Target, a PTS EIIA type-4 domain-containing protein (possibly just one of its domains): MKNMVLVTHADFARGILTSLDLVLGQVGHVDYVSITAKETIPEIASMIEEKVTGFGGTDPTVVLTDIAGGSTTQAAMQLLGNRRKVYLVTGLNLGLLLEIALLPLGEGEDADKGMLRMAIENSRASMYLVNDLVESQTDTDAPGDLGEL

Starting binder, a nanobody (VHH): EVQLVESGGGVVQPGGSLRLSCAASGFTSRNSYDYWYRQAAGIERELIAAIGSRGITWYVDSVKGRFTISRDNSENTMYLQMNSLRAEDTGLYYCARRDVAWLGFKLLVSEPSWGQGTLVTVSS

Predicted structure:
Amino acid sequence: MKNMVLVTHADFARGILTSLDLVLGQVGHVDYVSITAKETIPEIASMIEEKVTGFGGTDPTVVLTDIAGGSTTQAAMQLLGNRRKVYLVTGLNLGLLLEIALLPLGEGEDADKGMLRMAIENSRASMYLVNDLVESQTDTDAPGDLGEL
Amino acid sequence: EVQLVESGGGVVQPGGSLRLSCAASGFTSRNSYDYWYRQAAGIERELIAAIGSRGITWYVDSVKGRFTISRDNSENTMYLQMNSLRAEDTGLYYCARRDVAWLGFKLLVSEPSWGQGTLVTVSS
């Protein structure tokens, strides 16, 4: 079992959660932080910490941020190394969110990190120029896999 | 519903090999997440290997380099090849599987299916 906190610039987190709800149905144990230009890094970190602690229990929390070099990720990094099980993944998109939502976390740190690495690689493999597959297949062979999850 | 049946367990000497199979039947999909767990006496069930829908694998450190997870989608069967077995590998081995399929705009995600387990005993 796991919790998720999305941390994004502006309303991206709220918007992508509506897409998750459409595709998977209602997903529990999810919250978010939307930032603007006004918050400092420590303030953002406090907002994230409040969401993480708000879940209660001992389940791990995955914090997903939108941009690797941005203030969302810098702030979320401040949660790493505390006593709660927090994992930080950046580069949020719907494919990544779906993969992480399906993961069986809570099996220990090594297993959880391994599962997260699998989810990241799976989501990256689903990003491709579809034209390349269609064009090569119409030359010689039957259609291949076109973005199956 | 998907049913999972493990096979291939048995008694083997240290340094030996076994290949476990996990056959899936019922309503299956071509996109699955497959897992091997083991449970030694008096210990919580441990995830030891995983294979994602696109074939990306993971192993716990204690089995890395010795165990290989694989999947044959044409036979709806997952495998665990166990080499260089040690006494501490003794335990009950379970497979687990979650099927994922698109139905229109919805992503259907099965509840995890579990096998009943197959016993592996490593003793001299």

The target site is mostly helical. It includes a hydrophobic patch at Leu22, Val23 and Leu24, a segment carrying Glu99 and Leu102, and a stretch from Asp110 to Ser126. Target loops add Pro104, Glu107, Glu148 and Leu149. The nanobody meets this surface with its three binding loops, CDR1, CDR2 and CDR3, and some framework residues.

All structures here are computer models, so every effect on binding is a prediction and not a measurement. Numbering runs sequentially along each chain, without an antibody scheme. Each variant is made from, and compared with, the working design, meaning the best one so far.

## Variant 1

What happens with Gly52Ser, which adds a small polar side chain to CDR2?

Prediction: The variant comes out far ahead and becomes the working design. Glycine only grazes target Met118, whereas serine packs against Met118 and Asn122 and hydrogen bonds to the latter. This closer fit seems to outweigh a lost hydrogen bond between binder Arg54 and target Ser126.

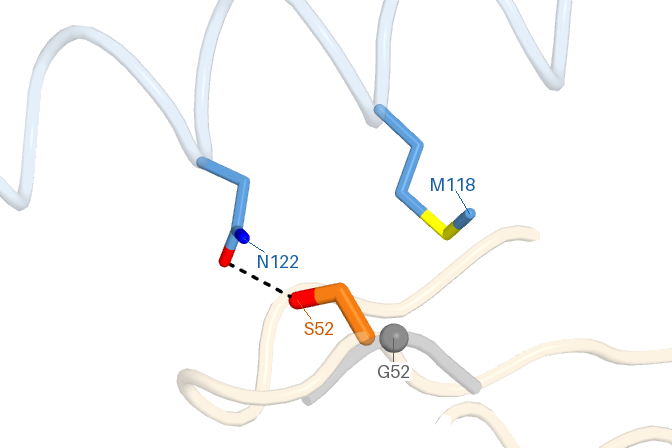
Gly52Ser beside target Met118 and Asn122, with the old residue gray, the new one orange and the target blue. Dashes in these pictures mark polar contacts in a single prediction; the discussion ignores those that don't recur across predictions.

## Variant 2

How does Arg30Asp + Arg54Lys + Arg98Leu fare, with one swap in each loop?

Prediction: Predicted affinity is higher, and all three swaps are carried forward. Position 30 has no stable contact either way. Lys54 gives up arginine's links to target Asp145 and Leu149 but hydrogen bonds to Ser126. Leu98 replaces a hydrogen bond to the backbone of target Leu102 with hydrophobic packing on that residue. No single swap can take the credit.

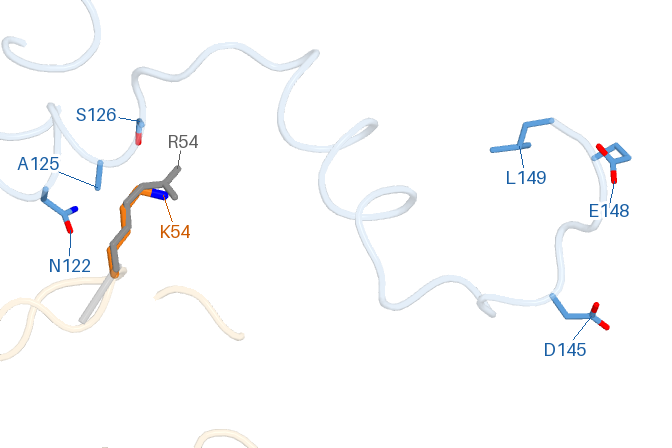
Arg54Lys near target Asn122, Ala125, Ser126 and Asp145.

## Variant 3

Does Lys54Arg, restoring the CDR2 arginine, change anything?

Prediction: The two designs come out about level, so lysine stays. Arginine keeps the packing on target Asn122, Ala125 and Ser126 and trades the Ser126 hydrogen bond for a salt bridge with Glu148. Either long, basic side chain seems to serve, suggesting that the previous gain owes more to the other swaps.

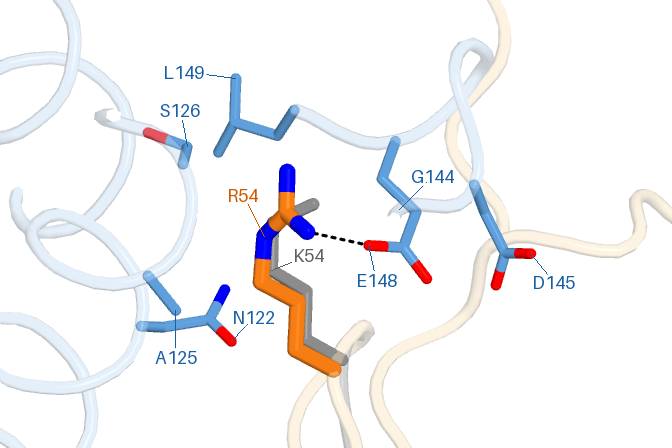
Lys54Arg near target Asn122, Ala125, Ser126 and Glu148.

## Variant 4

What does Ile56Thr do by putting a hydroxyl into CDR2?

Prediction: It falls behind. Isoleucine lies against target Met118 and Glu121. Threonine gains a hydrogen bond to target Asn122 but leaves Met118, while binder Ser52 loses its packing and Ser53 its own bond to Asn122. The new polar contact apparently cannot repay these losses.

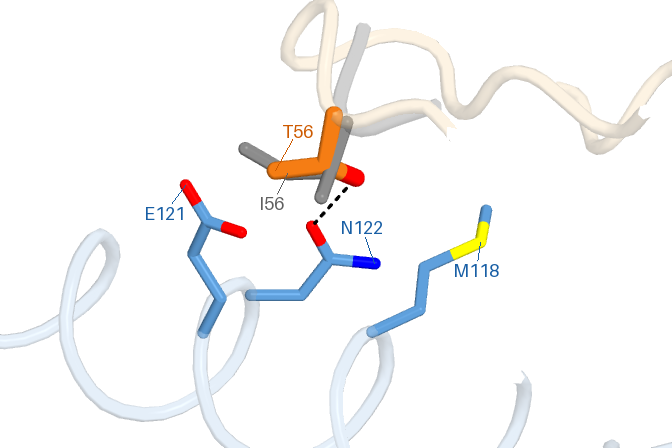
Ile56Thr with target Met118, Glu121 and Asn122.

## Variant 5

How does Ser53Leu + Leu98Met + Leu107Phe, spanning CDR2 and CDR3, compare?

Prediction: Predicted affinity is much lower. Leu53 cannot make serine's hydrogen bond to target Asn122, and binder Ser52 and Lys54 lose contacts too. Met98 still rests on target Leu102. Phe107 keeps its backbone bond to target Val23 but packs on Val23 and Leu149 instead of Leu24. Either loop could be responsible.

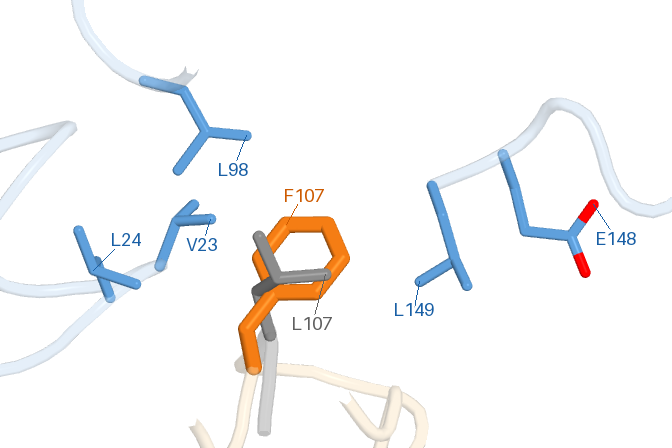
Leu107Phe among target Val23, Leu24 and Leu149.

## Variant 6

What follows from Ser52Met, a longer, nonpolar side chain in CDR2?

Prediction: This variant lands far behind. Methionine packs on target Met118 and Asn122 and also reaches Ala119, but serine's hydrogen bond to Asn122 is gone. The position probably suits a small polar group better than extra bulk.

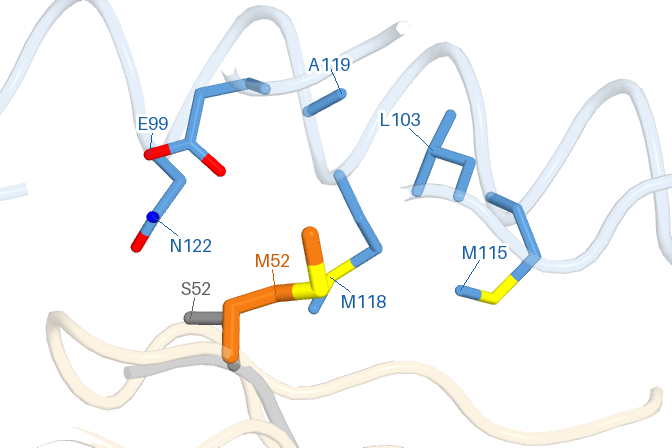
Ser52Met with target Met118, Ala119 and Asn122.

## Variant 7

How does the design respond to Leu107Tyr in CDR3?

Prediction: Its predicted affinity is much lower. The backbone bond to target Val23 survives, but the ring packs on target Val23 and Leu98 in place of Leu24. Binder Trp102 loses its hold on Val23, and CDR2 loosens around target Asn122. A bulky aromatic seems to fit this patch poorly.

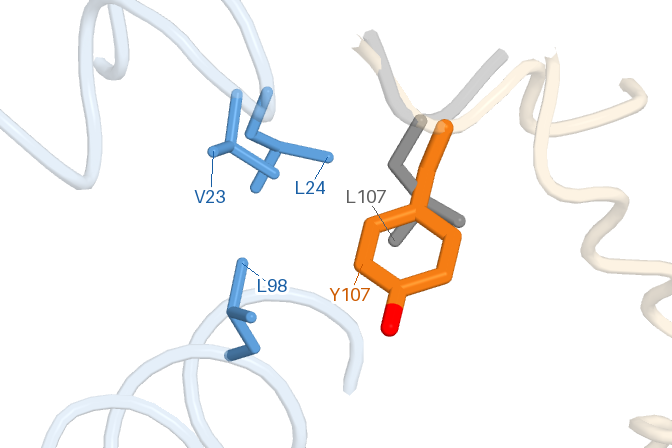
Leu107Tyr beside target Val23, Leu24 and Leu98.

## Variant 8

What about Tyr33Val + Ser52Phe + Leu98Ala, which alters all three loops?

Prediction: It comes out far behind. The model cannot place this variant reliably, so its contacts are unknown. The swaps remove side chains that hydrogen bond to target Glu99 and Asn122 and pack on Leu102, a plausible cause, though their effects cannot be separated.

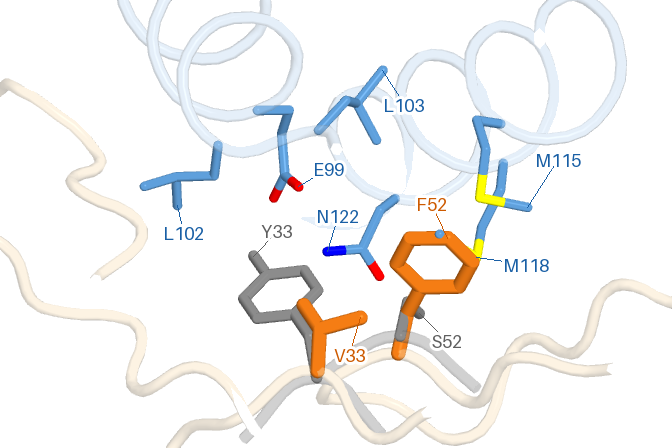
Ser52Phe and Tyr33Val, laid onto the working design's pose, near target Glu99, Leu102, Met118 and Asn122.

## Variant 9

Where does Lys54Ser, a shorter and uncharged CDR2 residue, leave the design?

Prediction: It ends up behind. Serine keeps the backbone hydrogen bond to target Asn122 and adds another bond there, but loses lysine's packing along Asn122, Ala125 and Ser126 and its bond to Ser126. Reach along this helix appears to matter.

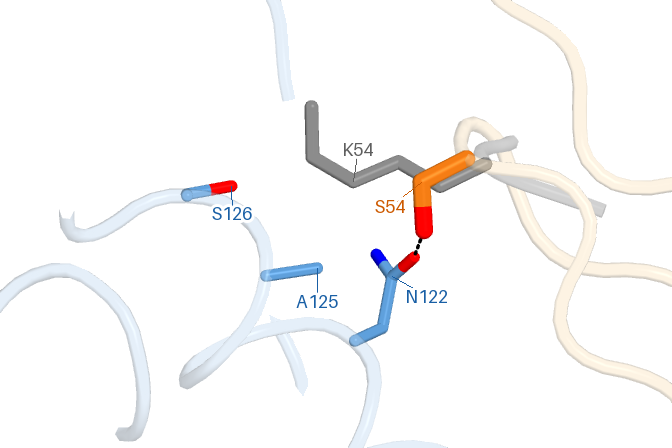
Lys54Ser with target Asn122, Ala125 and Ser126.

## Variant 10

What results from reshaping CDR2 with Lys54Thr + Ile56Trp + Trp58Asn?

Prediction: Predicted affinity is far lower. Thr54 no longer reaches target Ser126, and Trp56 keeps target Glu121 but loses Met118. Asn58 retains target Gly114 and trades Ala111 and Met115 for Met118. Binder Asp61 gains a backbone bond to target Asp110, while binder Leu98 leaves target Leu102. The drop cannot be assigned to one swap.

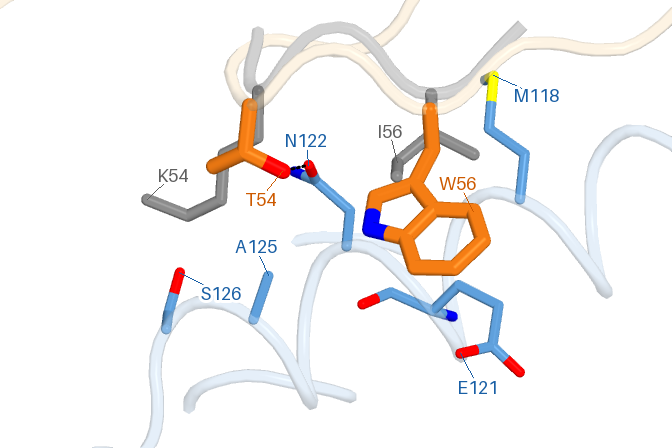
Lys54Thr and Ile56Trp along target Met118, Glu121, Asn122, Ala125 and Ser126.

## Variant 11

How much does Ile56Val, which removes one carbon from CDR2, matter?

Prediction: The variant trails far behind. Valine still touches target Met118 and Glu121, so its own contacts do not explain the gap. The effect may be indirect, since binder Ser52 and Ser53 lose contacts with target Asn122, and binder Tyr33 comes off target Leu102.

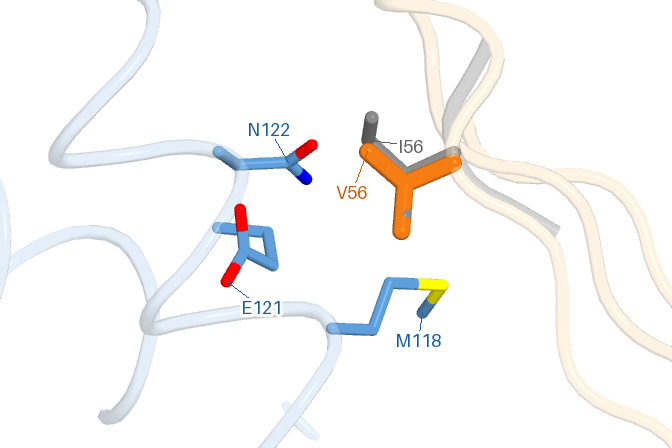
Ile56Val beside target Met118, Glu121 and Asn122.

## Variant 12

What is the effect of Leu98Val + Val100Ala + Pro112Leu, all in CDR3?

Prediction: Predicted affinity is essentially unchanged, and the working design stays. Val98 only brushes target Leu102, as position 100 does before and after, and Leu112 just reaches target Pro104. Binder Tyr33 gains packing on target Leu103 and Met118, perhaps offsetting the looser contact at position 98.

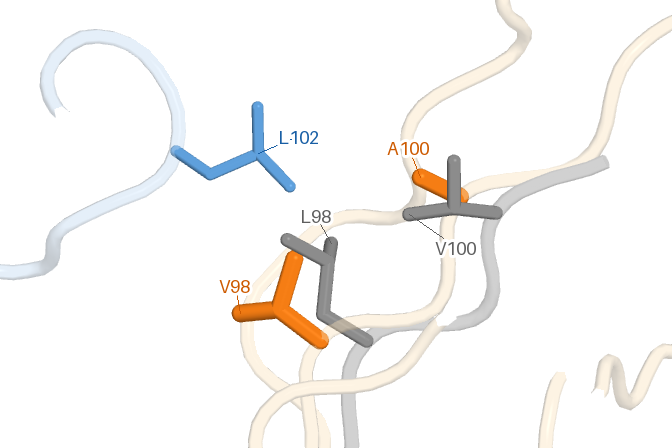
Leu98Val and Val100Ala near target Leu102.

## Variant 13

How does Tyr35Ile, replacing a CDR1 ring with a branched chain, turn out?

Prediction: It comes out a long way behind. Tyrosine rests on target Pro104, while isoleucine only skims Pro104 and Met115. Nearby contacts shift, and binder Ser53 loses its bond to target Asn122. Aromatic rings often stack well on proline, which may be what isoleucine cannot replace.

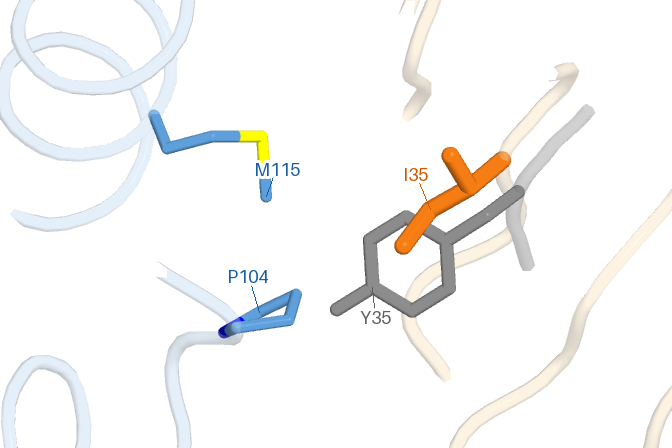
Tyr35Ile with target Pro104 and Met115.

## Variant 14

What does Ile56Pro do to the CDR2 interface?

Prediction: Much lower predicted affinity follows. Proline keeps target Glu121 but loses Met118, and binder Ser52, Ser53 and Lys54 all lose contacts with target Asn122. Its rigid ring may distort the loop, and a new salt bridge from Lys54 to target Glu99 does not appear to compensate.

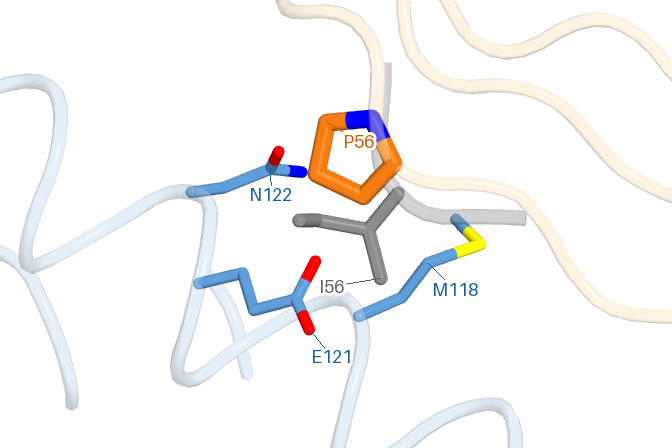
Ile56Pro, with the old binder laid onto the new pose, near target Met118, Glu121 and Asn122.

## Variant 15

How does Trp58Thr, exchanging a large CDR2 ring for a small polar group, compare?

Prediction: It comes out ahead and joins the working design. Threonine gives up target Ala111, keeps Gly114 and Met115, and hydrogen bonds to the Gly114 backbone. In the binder framework, Val60 now packs on target Ala111, and Asp61 gains packing and a backbone bond with target Asp110. The smaller residue may let this edge settle closer, although binder Leu98 loses its packing on target Leu102.

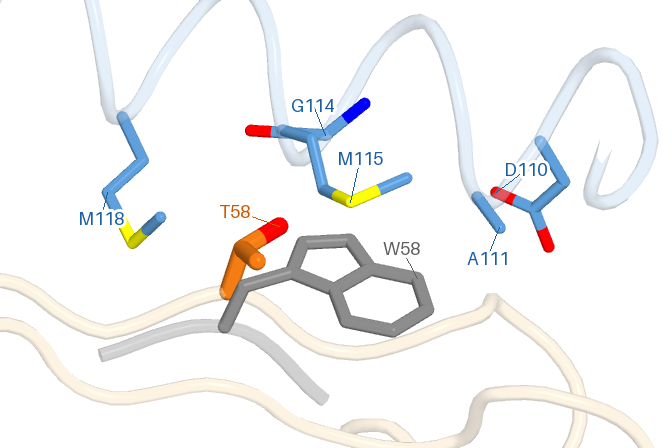
Trp58Thr with target Asp110, Ala111, Gly114 and Met115.

## Variant 16

What happens when Leu107Val shortens a CDR3 side chain?

Prediction: Predicted affinity is lower. In the current working design, leucine spans target Leu24 and Leu149. Valine keeps the backbone bond to target Val23 and packs on Val23 and Leu24, but misses Leu149, probably because it is too short.

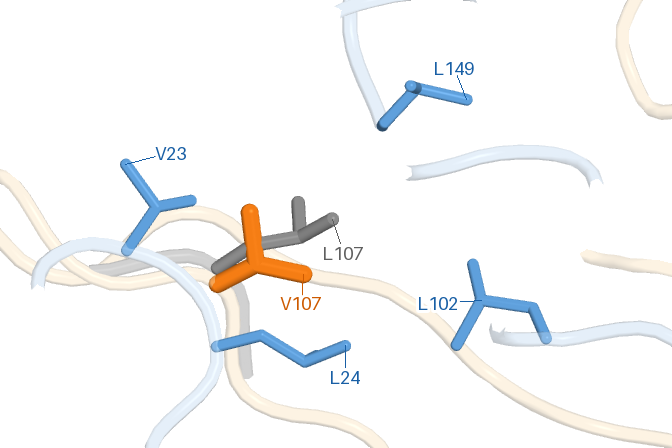
Leu107Val among target Val23, Leu24 and Leu149.

## Variant 17

What happens when Val109Met lengthens a CDR3 side chain?

Prediction: The variant falls behind. Both residues sit against target Leu102, so the contacts offer no clear reason.

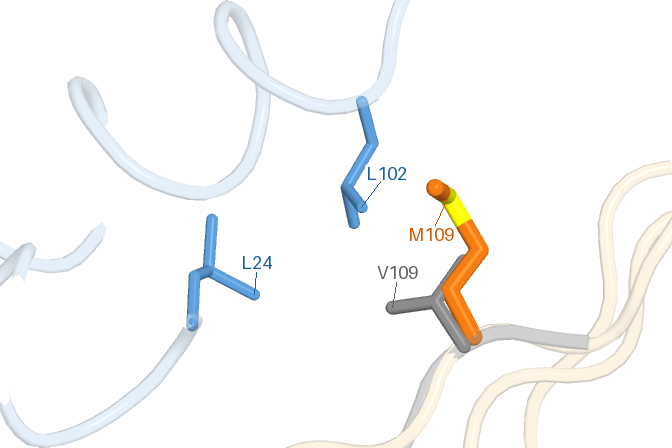
Val109Met near target Leu24 and Leu102.

## What this target wants

The best design overall is variant 15, which carries Arg30Asp + Gly52Ser + Arg54Lys + Trp58Thr + Arg98Leu and comes out far ahead of the start in the prediction.

Its sequence: EVQLVESGGGVVQPGGSLRLSCAASGFTSDNSYDYWYRQAAGIERELIAAISSKGITTYVDSVKGRFTISRDNSENTMYLQMNSLRAEDTGLYYCARLDVAWLGFKLLVSEPSWGQGTLVTVSS

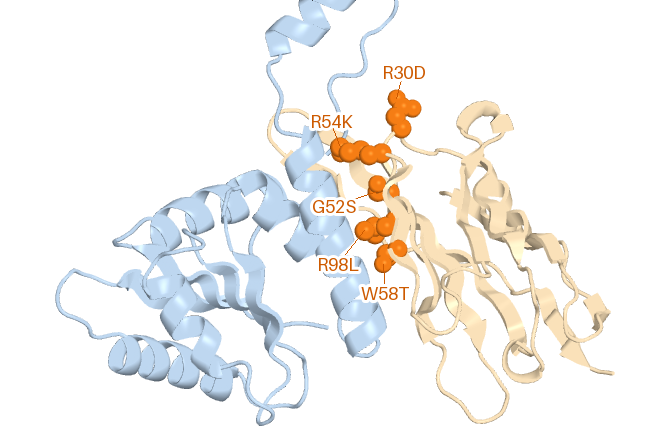
The final complex, with the target pale blue, the binder pale orange and side chains that differ from the start as orange spheres.

The predictions favor a CDR2 fitted closely to the target helix around Met118 and Asn122. That means a small hydrogen-bonding serine at binder position 52, a long basic residue at 54 and isoleucine at 56, where every replacement tried comes out behind. At 58, threonine is preferred to tryptophan, apparently because it bonds to the target backbone and lets the framework approach.

In CDR1, the favored design keeps Tyr33 on target Glu99 and Leu102, and Tyr35 on target Pro104. In CDR3, Trp102, Phe105 and Leu107 cover the target's hydrophobic patch from Leu22 to Leu24, with a backbone bond from Leu107 to target Val23, while binder Val109 rests on target Leu102. Binder positions 98, 100 and 112 look more tolerant, though that rests on a combined swap.

The predictions argue against bulk at 52, a short side chain at 54, losing the ring at 35, an aromatic or shorter residue at 107, and methionine at 109. They favor a new hydrogen bond when the packing around it is largely preserved.